How does a binder grip a helical surface where greasy side chains sit among charged ones? It has to cover the hydrocarbon without burying a charge that has no partner. That is the problem posed by this four helix bundle protein from Bacillaceae, and our binder is a nanobody.

Target: MTKVENFRSFNLYNRSTDLTMTVRQATNIYKANLTEQEISILNKNAVIIPKKIAAAISQVNMKERFKKLNEAKSTLIQLEMIMLELKKRKKIDEQSWREVDDYLMEVMKLLNGYFSWISRRKPKSK

Starting nanobody: QVQLQESGGGLVQAGGSLRLSCAASGNSVGLYSHGWYRQAPGKEREFVAAILVNGRIYYADSVKGRFTISRDNAKNTVYLQMNSLKPEDTAVYYCASLFRPYWGQGTQVTVSS

The predicted pose of the binder on its target:
């Protein structure tokens, strides 16, 4: 196994599952401050992100892979928007927000790096 | 609560430019994160660009370097400057804010070759 070829996809997926767990922990700690709708949206977006990433990595068709990666990026951005609103409205504290945001930013960096890596290797199909 | 109206679409030749506007009423655009999305006929709506309340900006990879999202609090408007337009950018463009985006009519952008 080439370490570099597998590392990008496994690292991206693994960090996205860490993000899911971090969001669930924050939701559980602050659930008294959150509405049921806020809890549902947070958990849904957090769980969907690693699923979208796994679906993208498994795509052999490069056009579909880029589409799936863009969907994962959109979901990450939605999660970040939600977390920023909760912090701004003081529904979660600064430290808990920062912990989630650190994982968000790491996953975003890895996702963008994977985009760039694939784009440099992509043959033009049309 | 927040009402958003898209405008600025039209017909343009490839390589041309357009600026889309997303005018807000009710609340200030500086209080919320905003995004631009687009939908071509027969395709799903896709993410284009976002500007978050803390000023952080994101783009879809397909538009990076060509599109610029911005916010003007004095005019209570979010903009999408689209340069180097391609036929593949042809779509209805929608703006939306956080949590429960309300999809309006959008604004049509048509890029001819």
């Amino acid at each position: 196994m080439t370490k570099v070829e597998n590392f990008r996809s496994f690292n991206l997926y693994n960090r996205s599952t860490d993000l899911t767990m971090t969001v669930r922990q924050a939701t559980n700690i602050y659930k008294a401050n959150l509405t049921e709708q806020e809890i549902s949206i947070l958990n849904k977006n957090a769980v969907i992100i690693p699923k979208k990433i796994a679906a993208a990595i498994s795509q052999v068709n490069m056009k579909e892979r880029f589409k799936k990666l863009n969907e994962a990026k959109s979901t990450l951005i939605q999660l970040e928007m939600i977390m920023l609103e909760l912090k701004k409205r003081k529904k979660i504290d600064e430290q808990s927000w920062r912990e989630v945001d650190d994982y968000l930013m790491e996953v975003m960096k890895l996702l963008n790096g994977y985009f760039s890596w694939i784009s440099r290797r992509k043959p033009k199909s049309k | 609560q927040v009402q958003l109206q898209e405008s600025g679409g039209g017909l343009v030749q490839a390589g041309g430019s357009l600026r889309l506007s997303c005018a807000a009423s009710g609340n200030s655009v500086g209080l919320y994160s905003h995004g631009w999305y687009r939908q071509a006929p027969g395709k799903e709506r896709e993410f284009v660009a976002a500007i978050l309340v803390n000023g952080r900006i994101y783009y879809a990879d397909s538009v990076k370097g060509r599109f610029t999202i911005s916010r003007d609090n004095a005019k209570n408007t979010v903009y999408l400057q689209m340069n180097s337009l391609k036929p593949e950018d042809t779509a209805v463009y929608y703006c939306a804010s956080l949590f429960r985006p309300y999809w309006g009519q959008g604004t049509q952008v048509t890029v001819s070759s």

Every structure and binding outcome here is computed, not measured. Residues are numbered sequentially along each chain, with no antibody scheme.

In the starting model, the nanobody's CDR2 loop lies across target Ile77, Glu80, Met81 and Leu84, with CDR1, CDR3 and some framework residues around it. Each round makes a replacement in the nanobody and compares it with the baseline, the best design so far.

## Round 1: Ser33→Leu

Ser33, in CDR1, rests against target Met81. Is Ser33→Leu expected to enhance or reduce affinity? Neither, so the baseline stays. Leucine finds no lasting contact. Elsewhere, binder Arg56 packs against target Glu80 and binder Lys64 moves clear of target Lys73, with no net benefit.

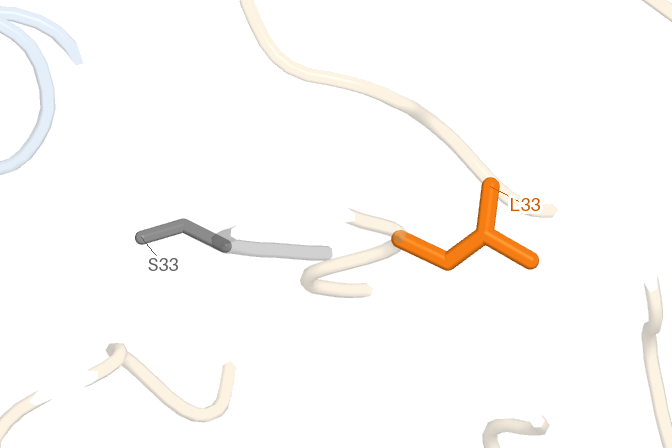
Ser33→Leu, with the old binder laid onto the new pose, the old side chain gray and the new orange; target residues, blue in these close-ups, are too distant to appear. In every panel, a dashed line is a polar contact in that particular model; some don't hold up in repeat predictions, and the text doesn't count them.

## Round 2: Tyr59→Arg

Tyr59, in CDR2, hydrogen-bonds through its backbone to target Lys73. Does predicted binding rise after Tyr59→Arg? No, it falls, and the variant cannot be placed reliably. A positive charge near that lysine may be unwelcome.

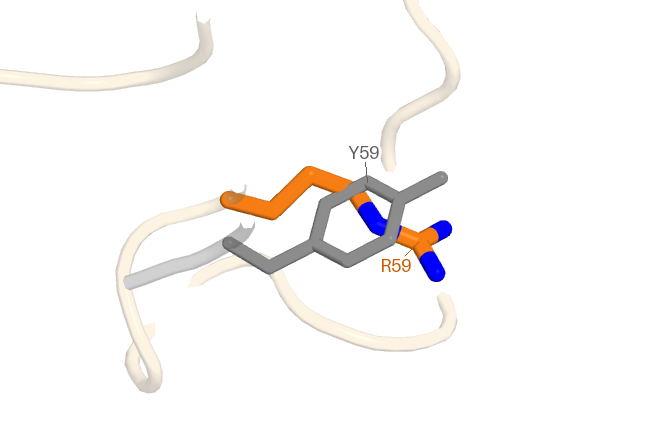
Tyr59→Arg, with no target residue near enough to draw.

## Round 3: Tyr59→Phe

Take the same backbone bond to target Lys73. What would you expect Tyr59→Phe to do to binding? Probably nothing, the model says, and we keep tyrosine. The bond survives, suggesting that the hydroxyl is dispensable when the neutral ring remains.

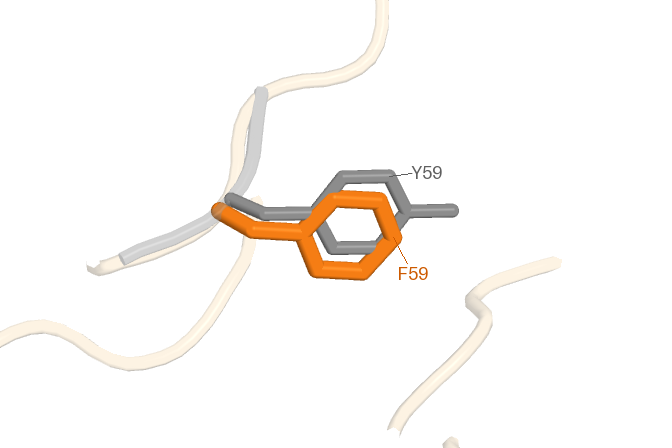
Tyr59→Phe, with no target residue in range.

## Round 4: Leu31→Ile

Leu31, in CDR1, makes a backbone hydrogen bond to target Lys88. Should Leu31→Ile raise or lower affinity? The prediction is neither, so leucine stays. Isoleucine makes the same bond, as it can with the same main-chain atoms.

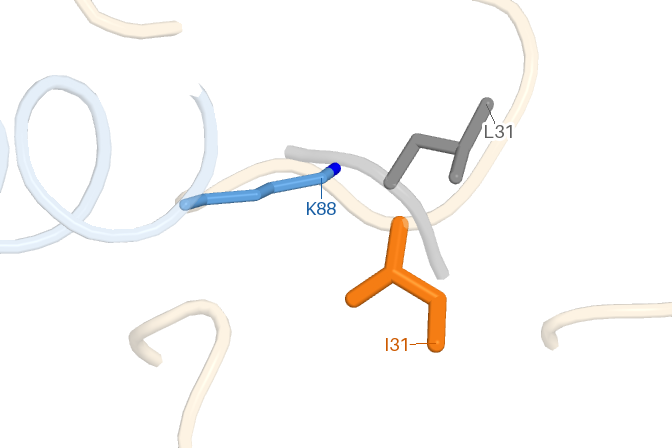
Leu31→Ile beside target Lys88.

## Round 5: Leu52→Phe

Leu52, in CDR2, nestles among target Glu80, Met81 and Leu84. Does binding rise after Leu52→Phe? No, it is predicted to fall. The pose becomes uncertain, but we can infer that a broad, rigid ring fits poorly where a branched chain sat.

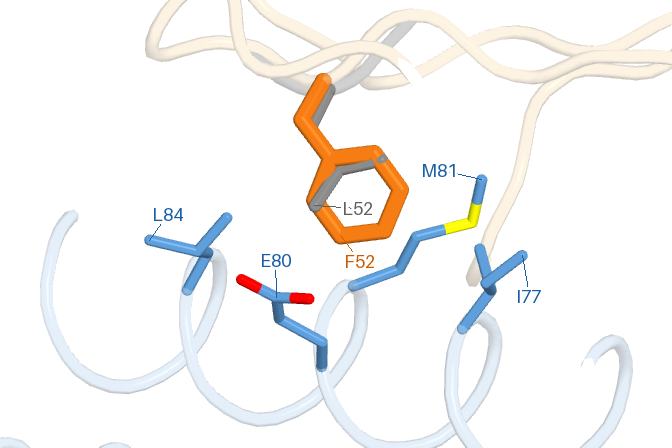
Leu52→Phe on the baseline pose, with target Ile77, Glu80, Met81 and Leu84.

## Round 6: Ala50→Pro

Ala50, in CDR2, only grazes target Ile77 and Met81. What might Ala50→Pro do to binding? Probably weaken it, since the model scores it lower and finds no dependable arrangement. Proline removes a backbone hydrogen-bond donor and may distort the strand leading into the loop.

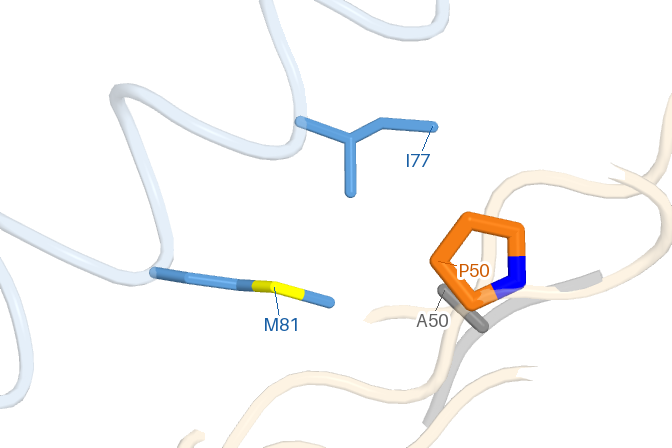
Ala50→Pro on the baseline pose, near target Ile77 and Met81.

## Round 7: Ser33→Thr

Return to Ser33, against target Met81. Is Ser33→Thr expected to help or hurt affinity? To hurt it, leaving the pose in doubt. Bulk alone cannot be the reason, since leucine is tolerated. Threonine's branch right beside the backbone may be awkward, though the contacts do not settle this.

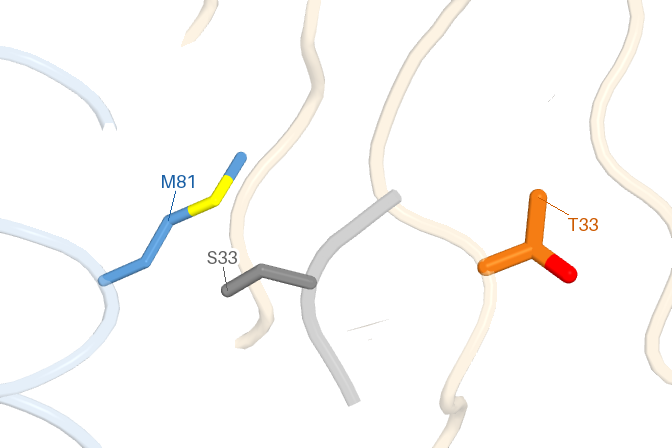
Ser33→Thr on the baseline pose, next to target Met81.

## Round 8: Asn54→Trp

Asn54, in CDR2, leans on target Leu84. Does computed binding improve with Asn54→Trp? No, it drops sharply, and no trustworthy complex emerges. Asparagine often supports tight turns, so a large indole could upset the loop or crowd the helix.

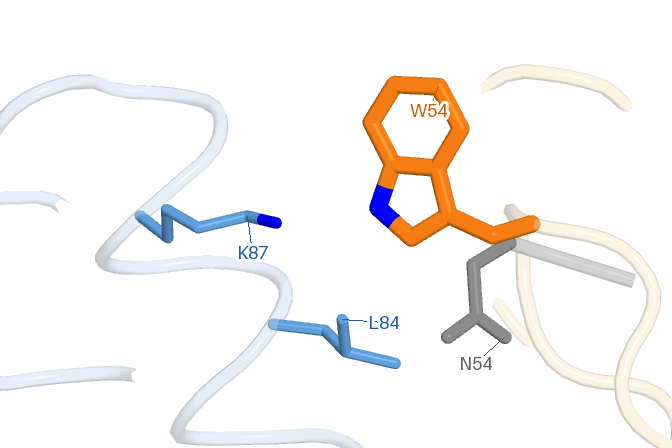
Asn54→Trp on the baseline pose, with target Leu84 and Lys87.

## Round 9: Leu52→Tyr

Consider again Leu52, amid target Glu80, Met81 and Leu84. What do you expect from Leu52→Tyr? Predicted binding weakens greatly, with no settled pose. Tyrosine presumably shares phenylalanine's shape problem and adds a hydroxyl that is costly to bury.

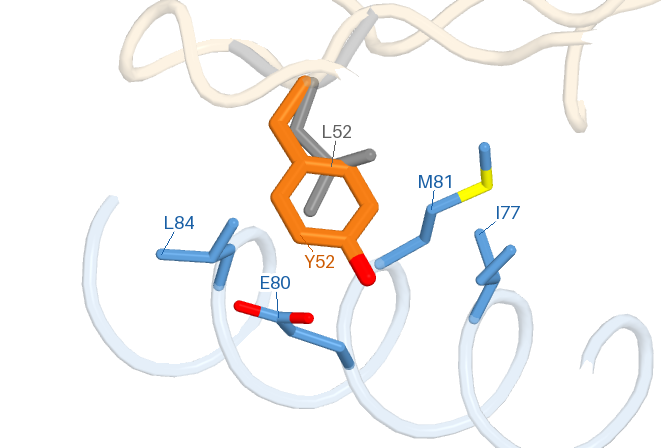
Leu52→Tyr on the baseline pose, among target Ile77, Glu80, Met81 and Leu84.

## Round 10: Tyr58→Leu

Tyr58, in CDR2, lies against target Ile77, Glu80 and Met108 and hydrogen-bonds to Glu80. Is Tyr58→Leu likely to enhance or reduce affinity? The model says reduce, and cannot position the variant with confidence. Leucine is greasy but offers neither a flat face nor a hydroxyl, which likely explains the loss.

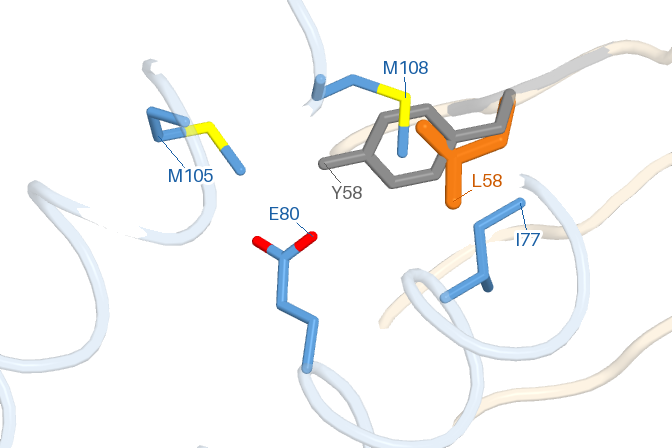
Tyr58→Leu on the baseline pose, with target Ile77, Glu80, Met105 and Met108.

## Round 11: Ala50→Met

Ala50 just brushes target Ile77 and Met81. Does predicted binding go up with Ala50→Met? No, it goes down, and the new contacts are unresolved. With proline also unfavorable, this position seems to have little tolerance for more than a methyl group. Light contact need not mean spare room.

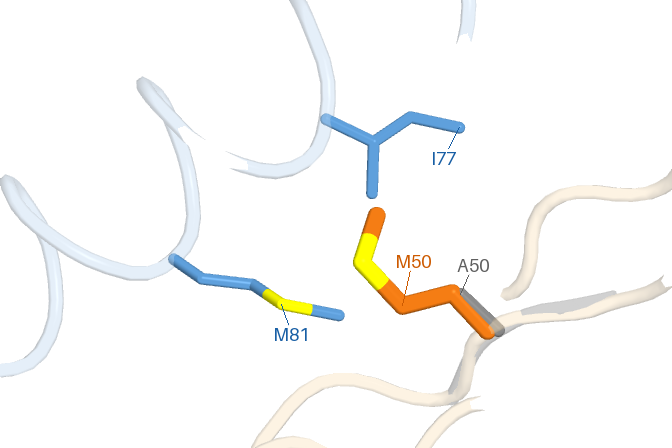
Ala50→Met on the baseline pose, facing target Ile77 and Met81.

## Round 12: Leu52→Ala

Leu52 still sits among target Glu80, Met81 and Leu84. What would Leu52→Ala do to binding? Weaken it, by prediction, and the placement is again unreliable. Alanine probably leaves a gap. Since both rings also lose ground, the spot appears to suit leucine's size and shape.

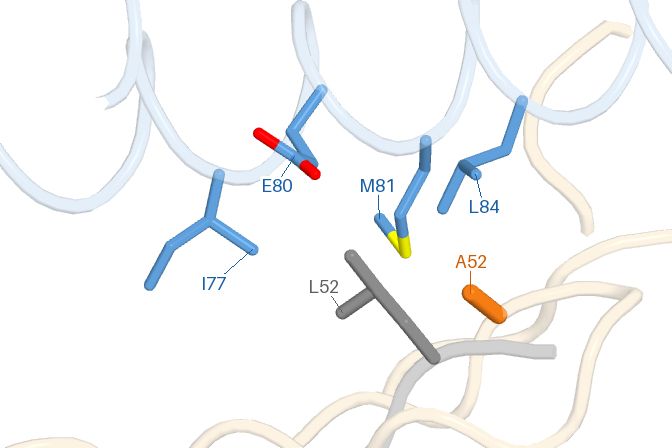
Leu52→Ala with target Ile77, Glu80, Met81 and Leu84.

## Round 13: His34→Leu

His34, beside CDR1's Ser33, has only a glancing contact with target Met81. Should His34→Leu increase or decrease affinity? It is expected to decrease it, and no clear pose forms. So faint a contact does not explain the result; histidine may support the nanobody's own structure.

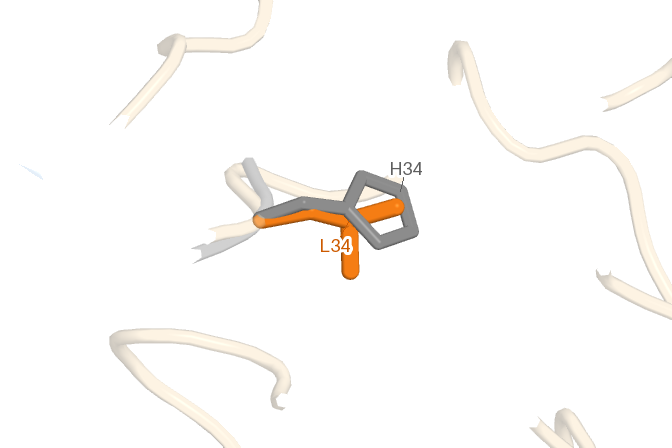
His34→Leu on the baseline pose, with no target residue close by.

## Round 14: Val53→Leu

Val53, in CDR2, touches target Leu84 and Lys88. Does binding rise after Val53→Leu? Yes, it is predicted to rise, and this becomes the baseline. Leucine keeps both contacts and reaches target Glu85. Its extra length plausibly covers more hydrocarbon, including the stems of the charged side chains. Binder Lys64 also leaves target Lys73, though that brought no gain in round 1.

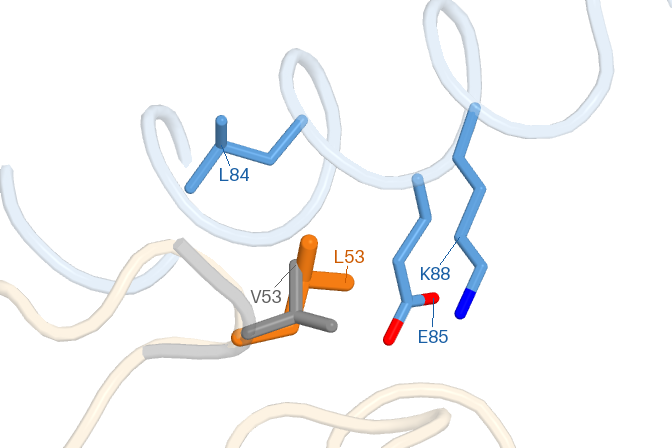
Val53→Leu with target Leu84, Glu85 and Lys88.

## Round 15: Phe99→Leu

In the new baseline, Phe99 of CDR3 contacts target Ile41 and Glu85. What would you expect of Phe99→Leu? Predicted binding hardly changes, and phenylalanine stays. Leucine holds no consistent contact, and binder Lys64 is back near target Lys73. The ring's packing apparently contributes little.

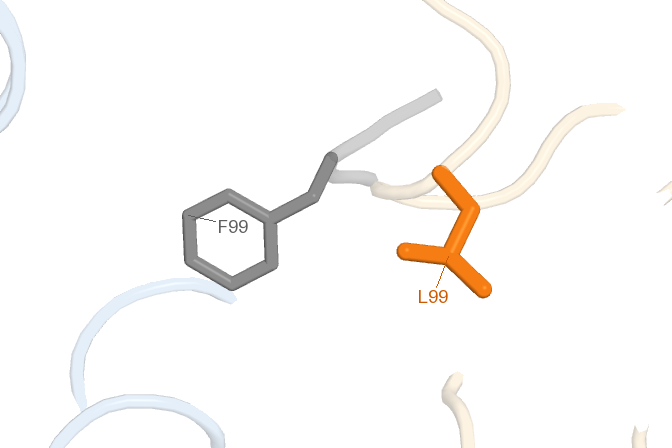
Phe99→Leu, with the old binder laid onto the new pose and no target residue in range.

## Round 16: Tyr58→Leu

With Leu53 in place, Tyr58 still meets target Ile77, Glu80 and Met108 and hydrogen-bonds to Glu80. Is Tyr58→Leu now expected to enhance or reduce affinity? To reduce it greatly, with no credible pose. Better packing elsewhere in the loop seems unable to make up for this tyrosine.

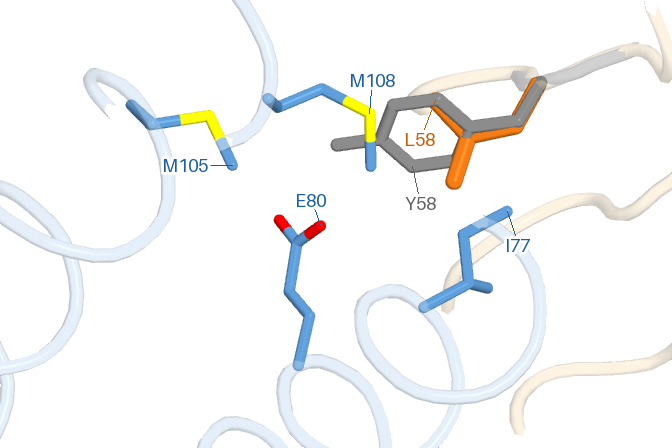
Tyr58→Leu on the Leu53 baseline pose, with target Ile77, Glu80, Met105 and Met108.

## Round 17: Tyr58→Asn

Start from those same Tyr58 contacts. Does modelled binding rise after Tyr58→Asn? No, it falls steeply, and the binder's position is uncertain. Asparagine can donate a hydrogen bond but is probably too short to reach target Glu80 while covering Ile77 and Met108. Neither a greasy nor a polar substitute does tyrosine's double job.

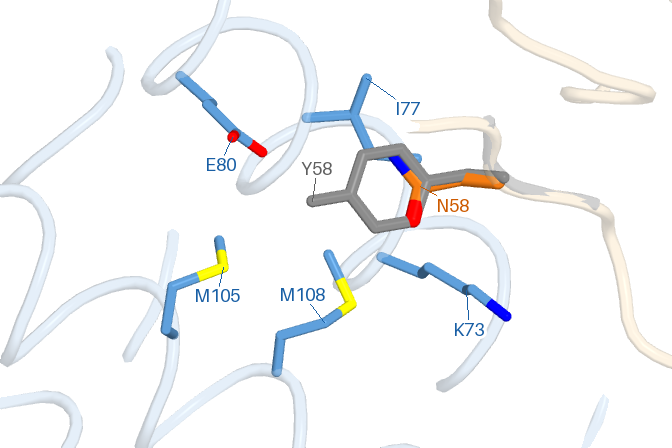
Tyr58→Asn on the baseline pose, with target Lys73, Ile77, Glu80, Met105 and Met108.

## Round 18: Tyr32→Gly

Tyr32, in CDR1, now only skims target Glu85 and Arg89. What would Tyr32→Gly do to binding? Strengthen it, according to the prediction, so we carry it forward. Glycine makes no persistent contact, so new packing cannot explain the gain. Removing a poorly seated ring, or loosening the loop, may let the rest settle.

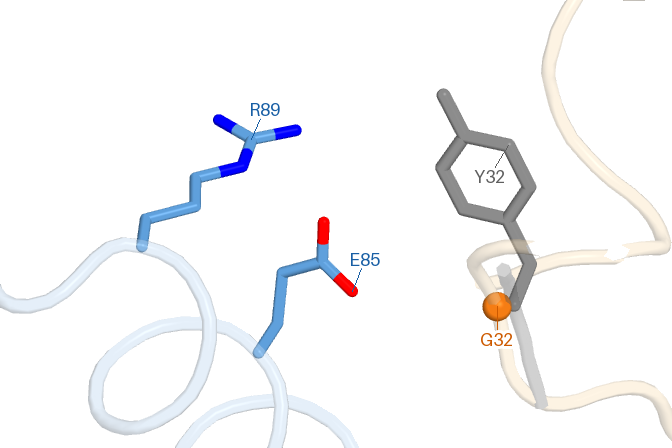
Tyr32→Gly near target Glu85 and Arg89.

## What does this target want?

The best design carries Tyr32→Gly + Val53→Leu. Its predicted binding is far better than the start's, though its modelled interface is only moderately confident.

Final nanobody: QVQLQESGGGLVQAGGSLRLSCAASGNSVGLGSHGWYRQAPGKEREFVAAILLNGRIYYADSVKGRFTISRDNAKNTVYLQMNSLKPEDTAVYYCASLFRPYWGQGTQVTVSS

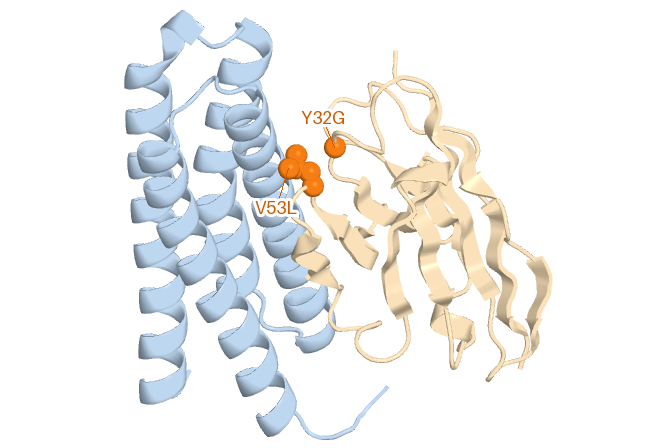
The final complex, target pale blue and binder pale orange, with the changed positions as orange spheres.

The predictions favor a closely fitted CDR2 over target Ile77, Glu80, Met81 and Leu84. On the binder, that means a small alanine at 50, leucine at 52, and tyrosine at 58 to supply both a ring and a hydrogen bond to target Glu80. They prefer leucine to valine at 53, although the final model retains only its contact with target Leu84.

Around this core, binder Arg56 and Asp61 form salt bridges with target Glu80 and Lys73, respectively. Binder Phe47 covers target Asn70, Ser74 and Ile77, and binder Leu98 covers target Met81 and Ile82. These four binder positions are untested, so their importance is inferred from contacts alone.

The edges appear more forgiving: the binder accepts isoleucine at 31, leucine at 33 or 99 and phenylalanine at 59, and glycine is favored over tyrosine at 32. The predictions argue against rings or alanine at 52, proline or methionine at 50, tryptophan at 54, leucine or asparagine at 58, arginine at 59, threonine at 33 and leucine at 34. On this surface, they favor side chains that fit over side chains that are simply larger or greasier.